# Nanobody mutations against a GIY-YIG domain-containing protein

The target is a GIY-YIG domain-containing protein.

Target sequence: MDDDTVYYVYILETKVKKSGKIKYYTGYTSDLYKRLRQHKENRGAKFCRGKKIKLKYFETHFTRSEAMRRELEIKALTHAEKAKLISTFQNG

Starting nanobody, numbered sequentially along the chain: EVQLVESGGGLVQPGRSLTLSCAASGFSVSISAMGWYRQAPGKQRELVAAIENSVIYYADSVKGRFTISRDNAKNSIYLQMNSLRPEDTALYYCAALVHSTRQKYWGQGTQVTVSS

The predicted pose of the binder on its target:
């Protein structure tokens, strides 16, 4: 069994080292820790390479389909809308 | 503290119905993803139904026979199981993905046995 998999939809803050410009990256994964490590080691998404990254938001889902649907929803948000979503997130 | 308490299991004949209940405490079911899993002896635990906001999932093996629902006032979820078959025999678990803790929680399970 052991198919107790939980799917994560997350937002990274990315910061261009030279200019300090902030952009948000949205992704989904079944293993958040592993995926974050990949991003920090420049083996993740091309968008994130060469930038400082910080996890700003995540939510969880029972199914891949729901996580994928939600990832698309969040990707379609404007920068301001993503910032608003992030502000509702509480790191417990 | 987060708690999930299942009830409503039992022994029933094939073709009959049962309703499982899961009472939650320590968090709100209205803002959490809730689900039902089952595990038959010697088999892997499987997700049979889940509800998140207004989106509902059913495993193919139960689609059309099982219905998940949520009662926010009672902070509970239910699994209506119709047209039960012997292969539905399993320990049924309530599960929650609790938003505030980012953790998955399990109930202790309630046994459903479908036998002639």
């Amino acid at each position: 069994m052991d198919d107790d998999t939980v799917y994560y939809v997350y937002i990274l803050e990315t910061k261009v080292k030279k200019s300090g410009k902030i952009k948000y990256y949205t992704g989904y994964t079944s293993d958040l820790y592993k995926r974050l490590r990949q991003h920090k080691e420049n083996r993740g998404a091309k968008f994130c390479r060469g930038k400082k990254i910080k996890l700003k938001y995540f939510e969880t889902h029972f199914t891949r389909s729901e996580a994928m649907r939600r990832e698309l929803e969040i990707k379609a948000l404007t920068h301001a809308e993503k910032a608003k979503l992030i502000s509702t997130f509480q790191n417990g | 503290e987060v708690q999930l308490v299942e009830s409503g299991g039992g022994l029933v004949q094939p073709g009959r119905s049962l309703t499982l209940s899961c009472a939650a405490s320590g968090f709100s079911v209205s803002i959490s993803a809730m689900g039902w899993y089952r595990q038959a002896p010697g088999k892997q635990r499987e997700l049979v139904a889940a509800i998140e906001n207004s989106v509902i999932y059913y495993a193919d093996s139960v689609k059309g026979r099982f219905t998940i629902s949520r009662d926010n006032a009672k902070n509970s979820i239910y699994l209506q199981m119709n047209s039960l078959r012997p292969e539905d025999t399993a320990l049924y678990y309530c599960a929650a993905l609790v938003h505030s803790t980012r953790q998955k929680y399990w109930g202790q399970g309630t046994q459903v046995t479908v036998s002639s």

All structures and outcomes here are computed, so each verdict rests on a prediction rather than a measurement.

## Step 1: p.Gln103Arg

Q: Does p.Gln103Arg undermine the starting nanobody's prospects against the target?

A: No, it improves predicted binding. The starting design cannot be placed reliably on the target, whereas the variant can. Arg103, in CDR3, only grazes target Val6, so its contacts do little to explain the gain. This variant becomes the template, the best design so far, on which further mutations are made.

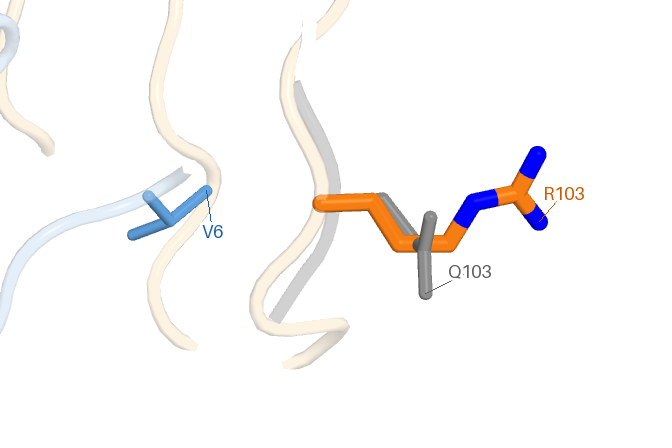
Close-up of p.Gln103Arg near target Val6, with the old binder laid onto the new pose, the old side chain gray, the new one orange and the target blue. In every panel, a dashed line is a polar contact in that particular model; a bond that most other predictions lack is treated as absent in the text.

## Step 2: p.Ala33Leu

Q: Is p.Ala33Leu harmful or helpful?

A: Harmful, by prediction. Ala33 in CDR1 rests against target Phe62, and with leucine the nanobody has no dependable placement. The larger side chain may be hard to accommodate among this template's other interface residues. The template is unchanged.

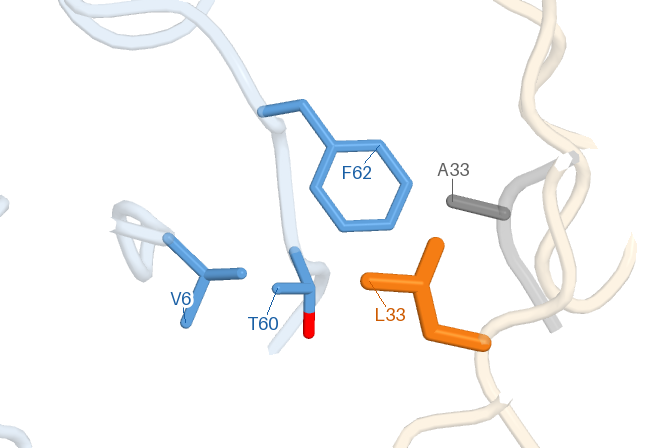
p.Ala33Leu with target Val6, Thr60 and Phe62.

## Step 3: p.Asn53Arg

Q: What is the predicted binding consequence of p.Asn53Arg?

A: Decline. Asn53 in CDR2 hydrogen-bonds to target Tyr57, while the arginine variant's position is uncertain. A long, charged side chain may be unable to replace the short amide in this binding geometry. The template stays.

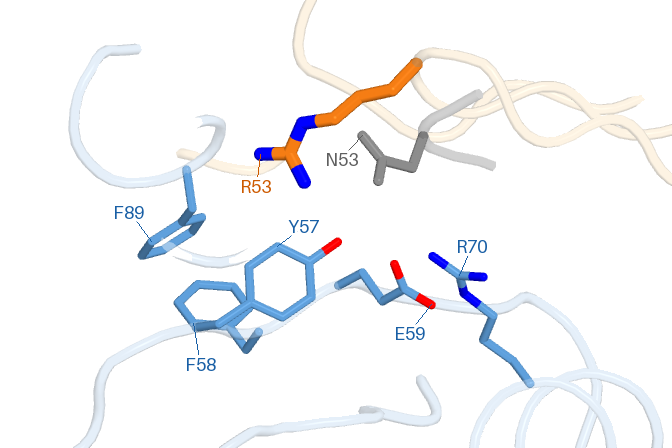
p.Asn53Arg with target Tyr57, Phe58, Glu59, Arg70 and Phe89.

## Step 4: p.Glu52Asp

Q: Is p.Glu52Asp a good or a bad idea for binding?

A: A bad idea; predicted binding drops. Glu52 in CDR2 lies against target His61 and Phe62, hydrogen-bonding to the former and to the backbone of the latter, despite the like charge of nearby target Glu66. Aspartate keeps the charge but is one carbon shorter, and may not reach these partners. No reliable complex emerges, and the template stands.

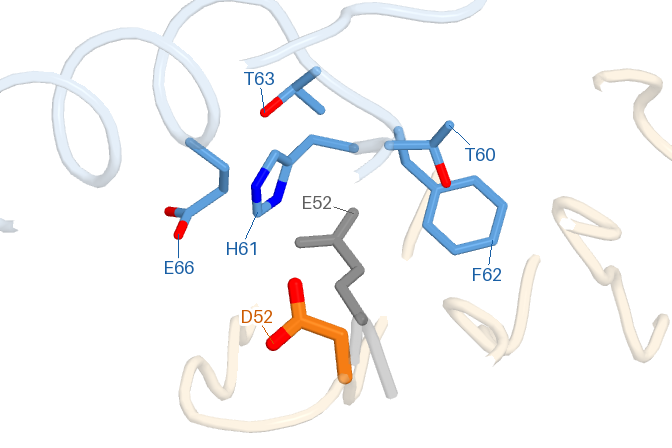
p.Glu52Asp with target His61, Phe62 and Glu66.

## Step 5: p.Ala50Phe/p.Leu97Val/p.Arg102Phe

Q: Is p.Ala50Phe/p.Leu97Val/p.Arg102Phe harmful or helpful to the complex?

A: Very harmful, as modelled. In the template, CDR2's Ala50 touches target Phe62. In CDR3, Leu97 nestles against target Val6, Thr60, His61 and Phe62, while Arg102 leans on target Tyr8 and hydrogen-bonds to it through its own backbone. The variant has no clear placement and is dropped. Crowding at position 50 or thinner packing at 97 could contribute, but no single mutation can be blamed.

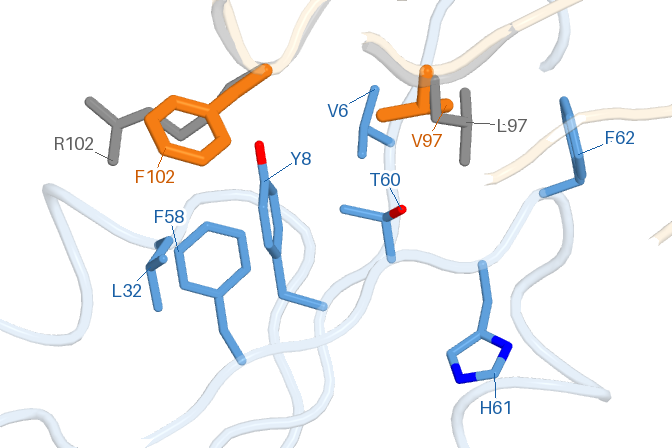
p.Arg102Phe and p.Leu97Val laid onto the earlier pose, with target Val6, Tyr8, Thr60, His61 and Phe62.

## Step 6: p.Tyr57His

Q: Does p.Tyr57His undermine what the template already does well?

A: Yes, it weakens predicted binding. The nanobody's Tyr57, in CDR2, lies against target Glu66. Histidine's smaller ring probably offers less packing surface, and the variant cannot be positioned with confidence. The template keeps tyrosine.

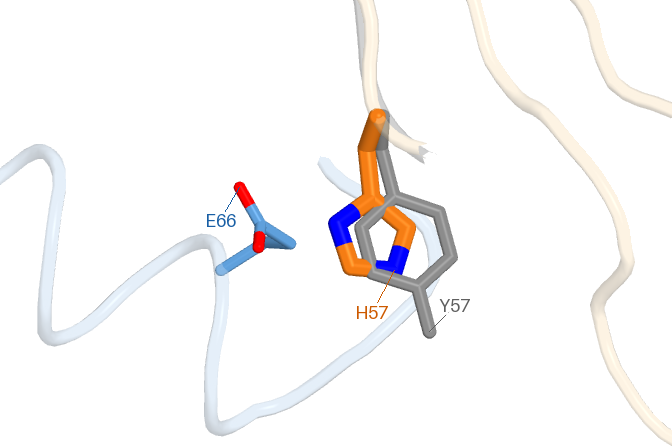
p.Tyr57His laid onto the earlier pose, with target Glu66.

## Step 7: p.Glu52Ile/p.Leu97Ser/p.Lys104Tyr

Q: Is p.Glu52Ile/p.Leu97Ser/p.Lys104Tyr harmful or helpful?

A: Severely harmful, the prediction suggests. Isoleucine's side chain cannot reproduce Glu52's hydrogen bonds, and serine lacks Leu97's hydrophobic bulk. Tyrosine replaces CDR3's Lys104, which contacts target Asp3, Asp4 and Phe62 and hydrogen-bonds to the Asp3 backbone. Any of these changes could explain why no trustworthy complex appears. None is carried forward.

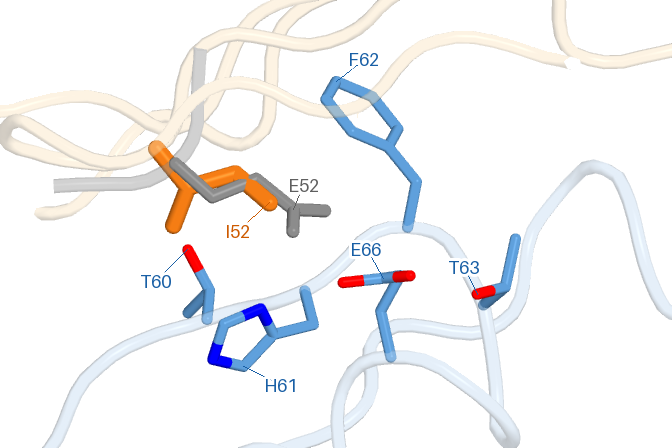
p.Glu52Ile laid onto the earlier pose, with target His61, Phe62 and Glu66.

## Step 8: p.Asn53Arg/p.Leu97Tyr

Q: In brief, what is the predicted binding consequence of p.Asn53Arg/p.Leu97Tyr?

A: Major improvement. The nanobody shifts on the target. Position 53 trades its hydrogen bond to target Tyr57 for one to the backbone of target Phe58, plus contact with target Phe89. Tyr97 keeps leucine's contacts with target Val6 and Phe62, gives up Thr60 and His61, and adds a hydrogen bond to target Tyr8. Meanwhile, the nanobody's Glu52 moves its hydrogen bonds from target His61 and Phe62 to Thr60.

Since p.Asn53Arg alone is harmful, tyrosine's ring and hydroxyl plausibly favor a geometry that suits arginine, although p.Leu97Tyr is not tested alone. The double mutant becomes the template.

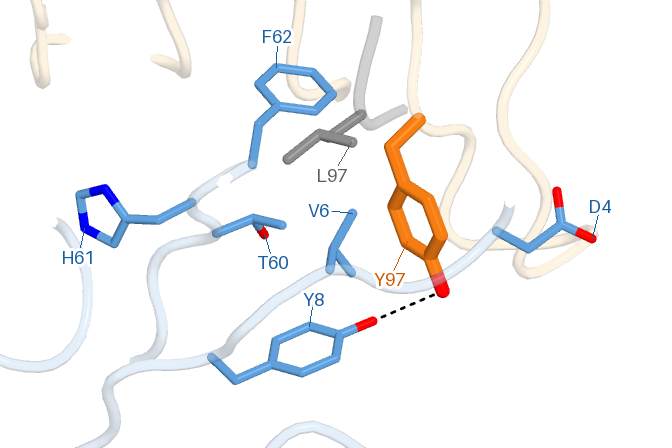
p.Leu97Tyr with target Val6, Tyr8, Thr60, His61 and Phe62.

## Step 9: p.Ala33Trp/p.Val55Asn

Q: Is p.Ala33Trp/p.Val55Asn a good or a bad idea for binding?

A: A bad idea; predicted binding falls sharply. The template's Ala33 sits against target Thr60 and Phe62, and CDR2's Val55 against target Glu59. The variant binds differently: both new residues touch target Tyr33, with the tryptophan also hydrogen-bonding to it and contacting target Phe58. The bulky indole may not fit the former arrangement, though the two mutations' effects cannot be separated. The template stays.

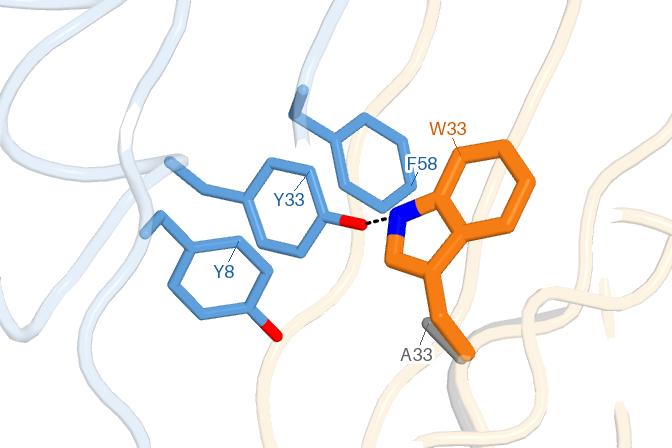
p.Ala33Trp with target Tyr8, Tyr33 and Phe58, the old binder laid onto the new pose.

## Step 10: p.His99Phe

Q: Is p.His99Phe harmful or helpful to the complex?

A: Very harmful, as computed. His99 in CDR3 fits against target Tyr8, Phe58 and Thr60 and hydrogen-bonds to Thr60. Phenylalanine is also aromatic but cannot make that bond, which may matter with this template's particular neighbors. The variant's placement is unreliable, so histidine stays.

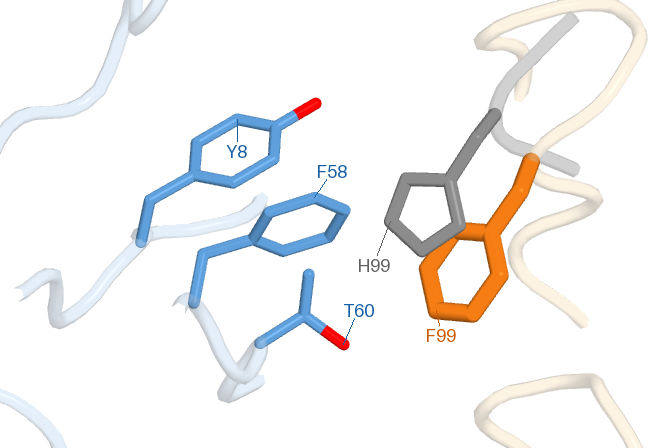
p.His99Phe with target Tyr8, Phe58 and Thr60.

## Step 11: p.Ala33Thr/p.Gly35Ala/p.Tyr57Phe

Q: Does p.Ala33Thr/p.Gly35Ala/p.Tyr57Phe undermine the template's strengths?

A: Yes, it is predicted to undermine them badly. Two mutations add bulk in CDR1, where Ala33 meets target Thr60 and Phe62 and Gly35 just brushes Phe62. The third strips the hydroxyl from the ring lying against target Glu66. No convincing complex results, and the cause cannot be assigned to one change. The template is retained.

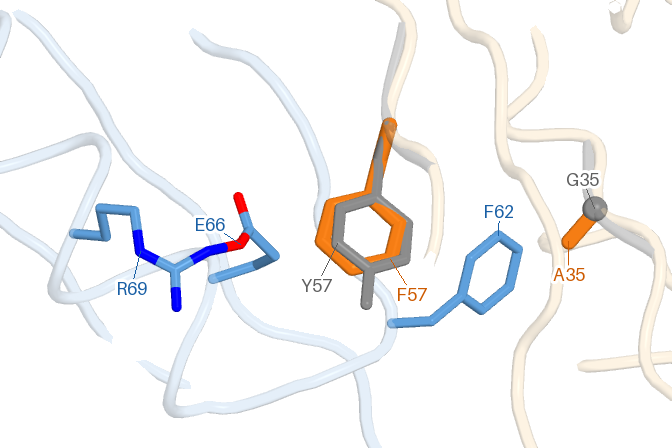
p.Tyr57Phe and p.Gly35Ala laid onto the earlier pose, with target Phe62, Glu66 and Arg69.

## Step 12: p.Ala50Trp

Q: Is p.Ala50Trp harmful or helpful?

A: Strongly harmful, by prediction. The nanobody's small Ala50 already reaches target Phe62, so tryptophan probably has no room, and the binding position becomes uncertain. This agrees with the loss in step 5, which includes phenylalanine here. Alanine remains.

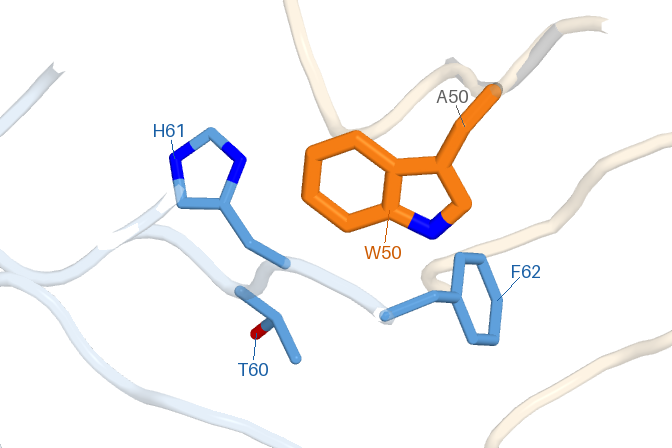
p.Ala50Trp laid onto the earlier pose, with target Thr60, His61 and Phe62.

## Step 13: p.Ala33Leu/p.Glu52Asp/p.His99Phe

Q: What is the predicted binding consequence of p.Ala33Leu/p.Glu52Asp/p.His99Phe?

A: Negligible. Leu33 adds target Val6 and His61 to alanine's contacts. Asp52 preserves the hydrogen bonds to target Thr60, though not the packing, while Phe99 preserves histidine's packing without its hydrogen bond. Elsewhere, the nanobody's Ile31 gains contact with target Gly92, and Tyr97 loses its bond to target Tyr8. Arg53 leaves target Phe89 and rests on Phe58 instead of bonding to its backbone.

Each mutation is harmful alone, though the first two are tested singly only on an earlier template. Extra packing may offset the lost bonds here, a reminder that effects depend on context. With no clear gain, the template stays.

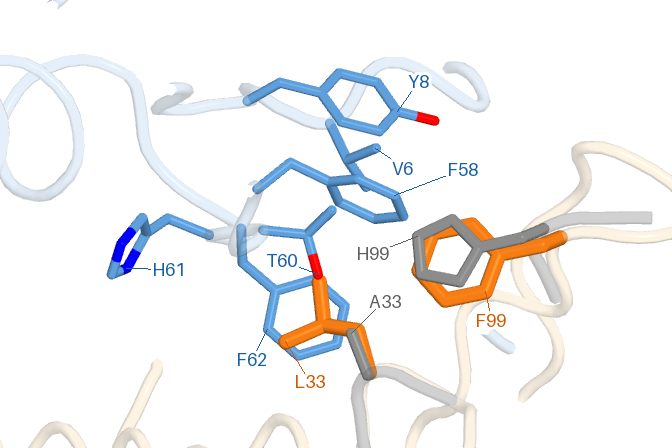
p.Ala33Leu and p.His99Phe with target Val6, Tyr8, Phe58, Thr60, His61 and Phe62.

## Step 14: p.Lys104Asn

Q: Is p.Lys104Asn a good or a bad idea for binding?

A: A bad idea; expected binding drops steeply. The nanobody's Lys104 lies along target Asp4 and Phe62, hydrogen-bonds to the target's Thr5 backbone, and bonds to Asp4 through its own backbone. Short, neutral asparagine probably suits this acidic stretch less well than long, positive lysine. The variant lacks a dependable placement and is set aside.

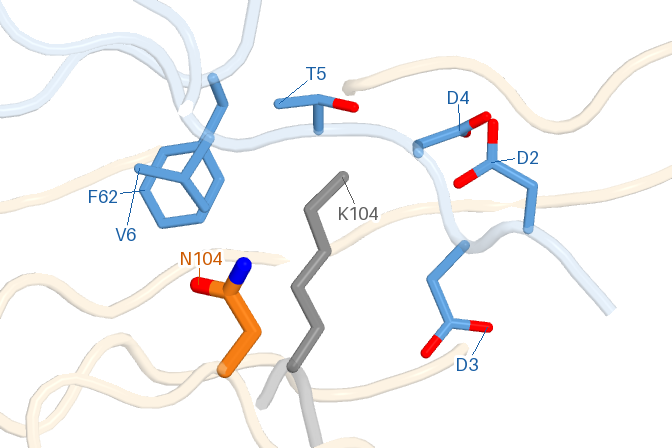
p.Lys104Asn with target Asp3, Asp4, Thr5 and Phe62.

## Step 15: p.Arg53Glu

Q: Is p.Arg53Glu harmful or helpful to the complex?

A: Very harmful, as modelled. The nanobody's Arg53 hydrogen-bonds to the backbone of target Phe58 and leans on target Phe89. Glutamate is shorter, cannot donate a hydrogen bond from its charged side chain, and may be repelled by target Glu59. The complex is no longer well defined, so arginine stays.

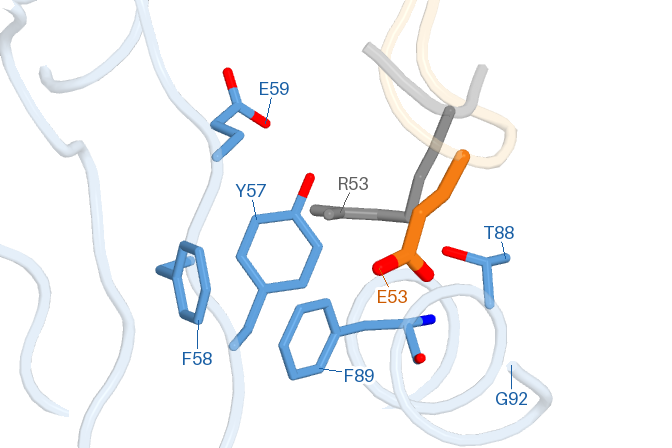
p.Arg53Glu with target Phe58, Glu59 and Phe89.

## Step 16: p.His99Pro

Q: Does p.His99Pro undermine what the template does well?

A: Yes, predicted binding suffers greatly. Proline removes the aromatic ring that meets target Tyr8, Phe58 and Thr60, along with the hydrogen bond to Thr60, and its constrained backbone may distort CDR3. No reliable arrangement appears, and the template holds.

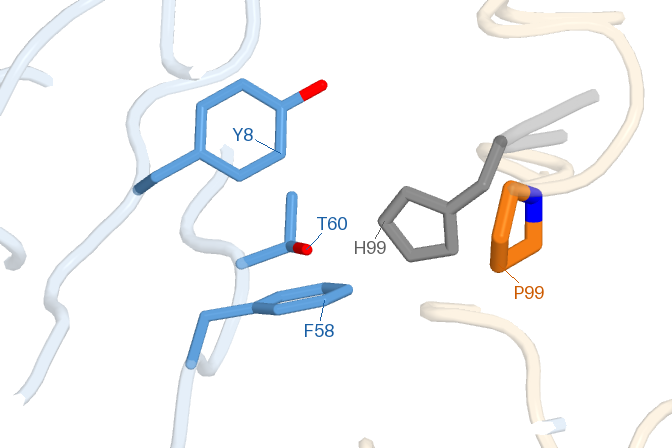
p.His99Pro with target Tyr8, Phe58 and Thr60.

## Step 17: p.Ile31His/p.Ala33Leu/p.Met34Phe

Q: Is p.Ile31His/p.Ala33Leu/p.Met34Phe harmful or helpful?

A: Helpful, the prediction suggests. All three mutations lie in CDR1. Leu33 keeps alanine's contacts with target Thr60 and Phe62 and adds His61. Before and after, position 31 has no consistent target contact and position 34 only skims target Phe62. In CDR3, Tyr97 loses contact with target Phe62, and His99 with target Tyr8.

Leucine's broader packing is a plausible contributor, but the other mutations could act by shaping the loop, so the credit belongs to the set. All three enter the template.

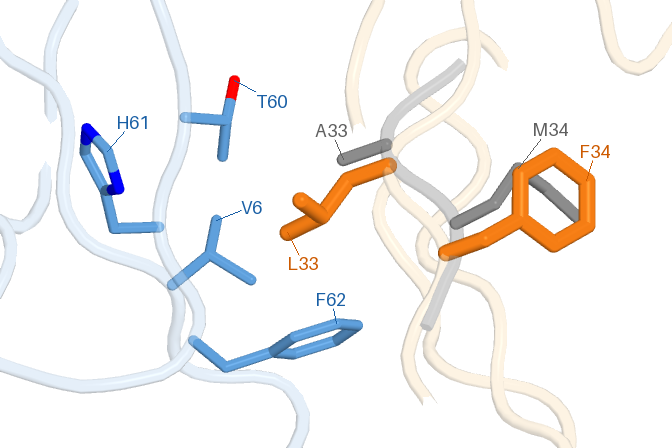
p.Ala33Leu and p.Met34Phe with target Val6, Thr60, His61 and Phe62.

## Step 18: p.Phe34Val/p.Gly35Asn/p.Arg102Glu

Q: What is the predicted binding consequence of p.Phe34Val/p.Gly35Asn/p.Arg102Glu?

A: Decline. Position 34 loses its faint contact with target Phe62, while positions 35 and 102 still only brush target Phe62 and Asp4, respectively. Elsewhere, target Phe62 exchanges the nanobody's Leu47 and Ala50 for its Ala95 and Trp106, and Val55 parts from target Glu59. That repacking, or the new negative charge near Asp4, may account for the loss, but neither is isolated. The template is unchanged.

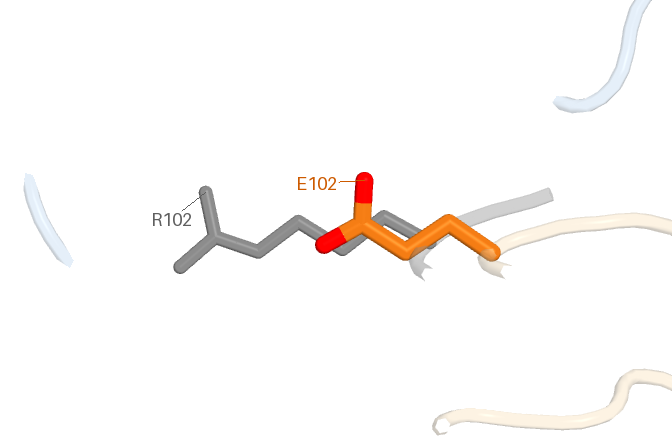
p.Arg102Glu, with no target residue close enough to be drawn.

## Step 19: p.Glu52Leu

Q: Is p.Glu52Leu a good or a bad idea for binding?

A: A bad idea; computed binding falls heavily. The nanobody's Glu52 rests on target Thr60 and hydrogen-bonds to both its side chain and its backbone. Leucine's side chain can make neither bond, which probably explains why the variant has no secure placement. Glutamate stays.

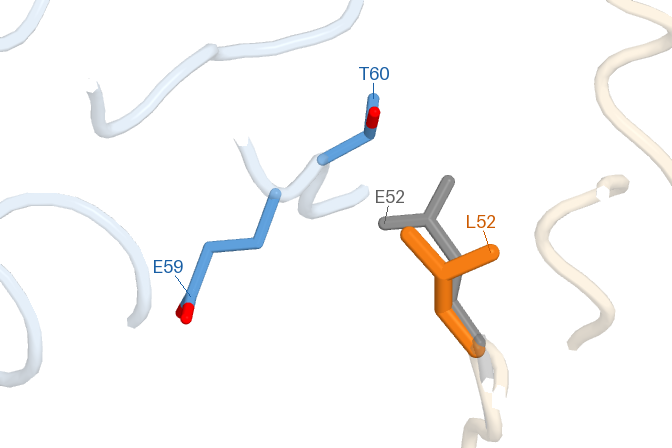
p.Glu52Leu laid onto the earlier pose, with target Glu59 and Thr60.

## The best design

The best design overall comes from step 17 and carries p.Ile31His/p.Ala33Leu/p.Met34Phe/p.Asn53Arg/p.Leu97Tyr/p.Gln103Arg. It is predicted to bind far better than the start, and its interface is modelled with moderate confidence.

Final sequence: EVQLVESGGGLVQPGRSLTLSCAASGFSVSHSLFGWYRQAPGKQRELVAAIERSVIYYADSVKGRFTISRDNAKNSIYLQMNSLRPEDTALYYCAAYVHSTRRKYWGQGTQVTVSS

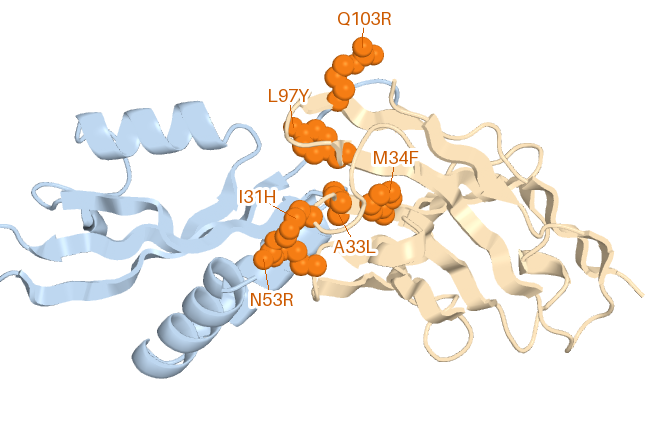
The whole final complex, with the target pale blue, the nanobody pale orange and the side chains that differ from the start as orange spheres.

## What this target wants from a binder

The predictions favor snug hydrophobic packing around target Phe62, supplied by the nanobody's Leu33, framework Leu47, a small Ala50 and the long side chain of Lys104. Beside this patch, target Thr60 favors a hydrogen-bonding acid at binder position 52 and contact with His99.

Around that center, the favored nanobody pairs Tyr97, which touches target Val6 and hydrogen-bonds to Tyr8, with a long Arg53 reaching target Phe89. Its Val55 and aromatic Tyr57 rest on target Glu59 and Glu66, respectively. The target's acidic N-terminal stretch suits positive CDR3 residues: in the final model Arg103 forms a salt bridge with target Asp4, and Lys104 hydrogen-bonds to target Asp4 and Thr5.

The predictions disfavor large aromatics at binder position 50, hydrophobic residues at 52, glutamate at 53, histidine at 57, proline at 99 and loss of lysine at 104. Leu33, Asp52, Arg53 and Phe99 each hurt alone yet appear in neutral or improved combinations, so they are best judged together with their neighbors.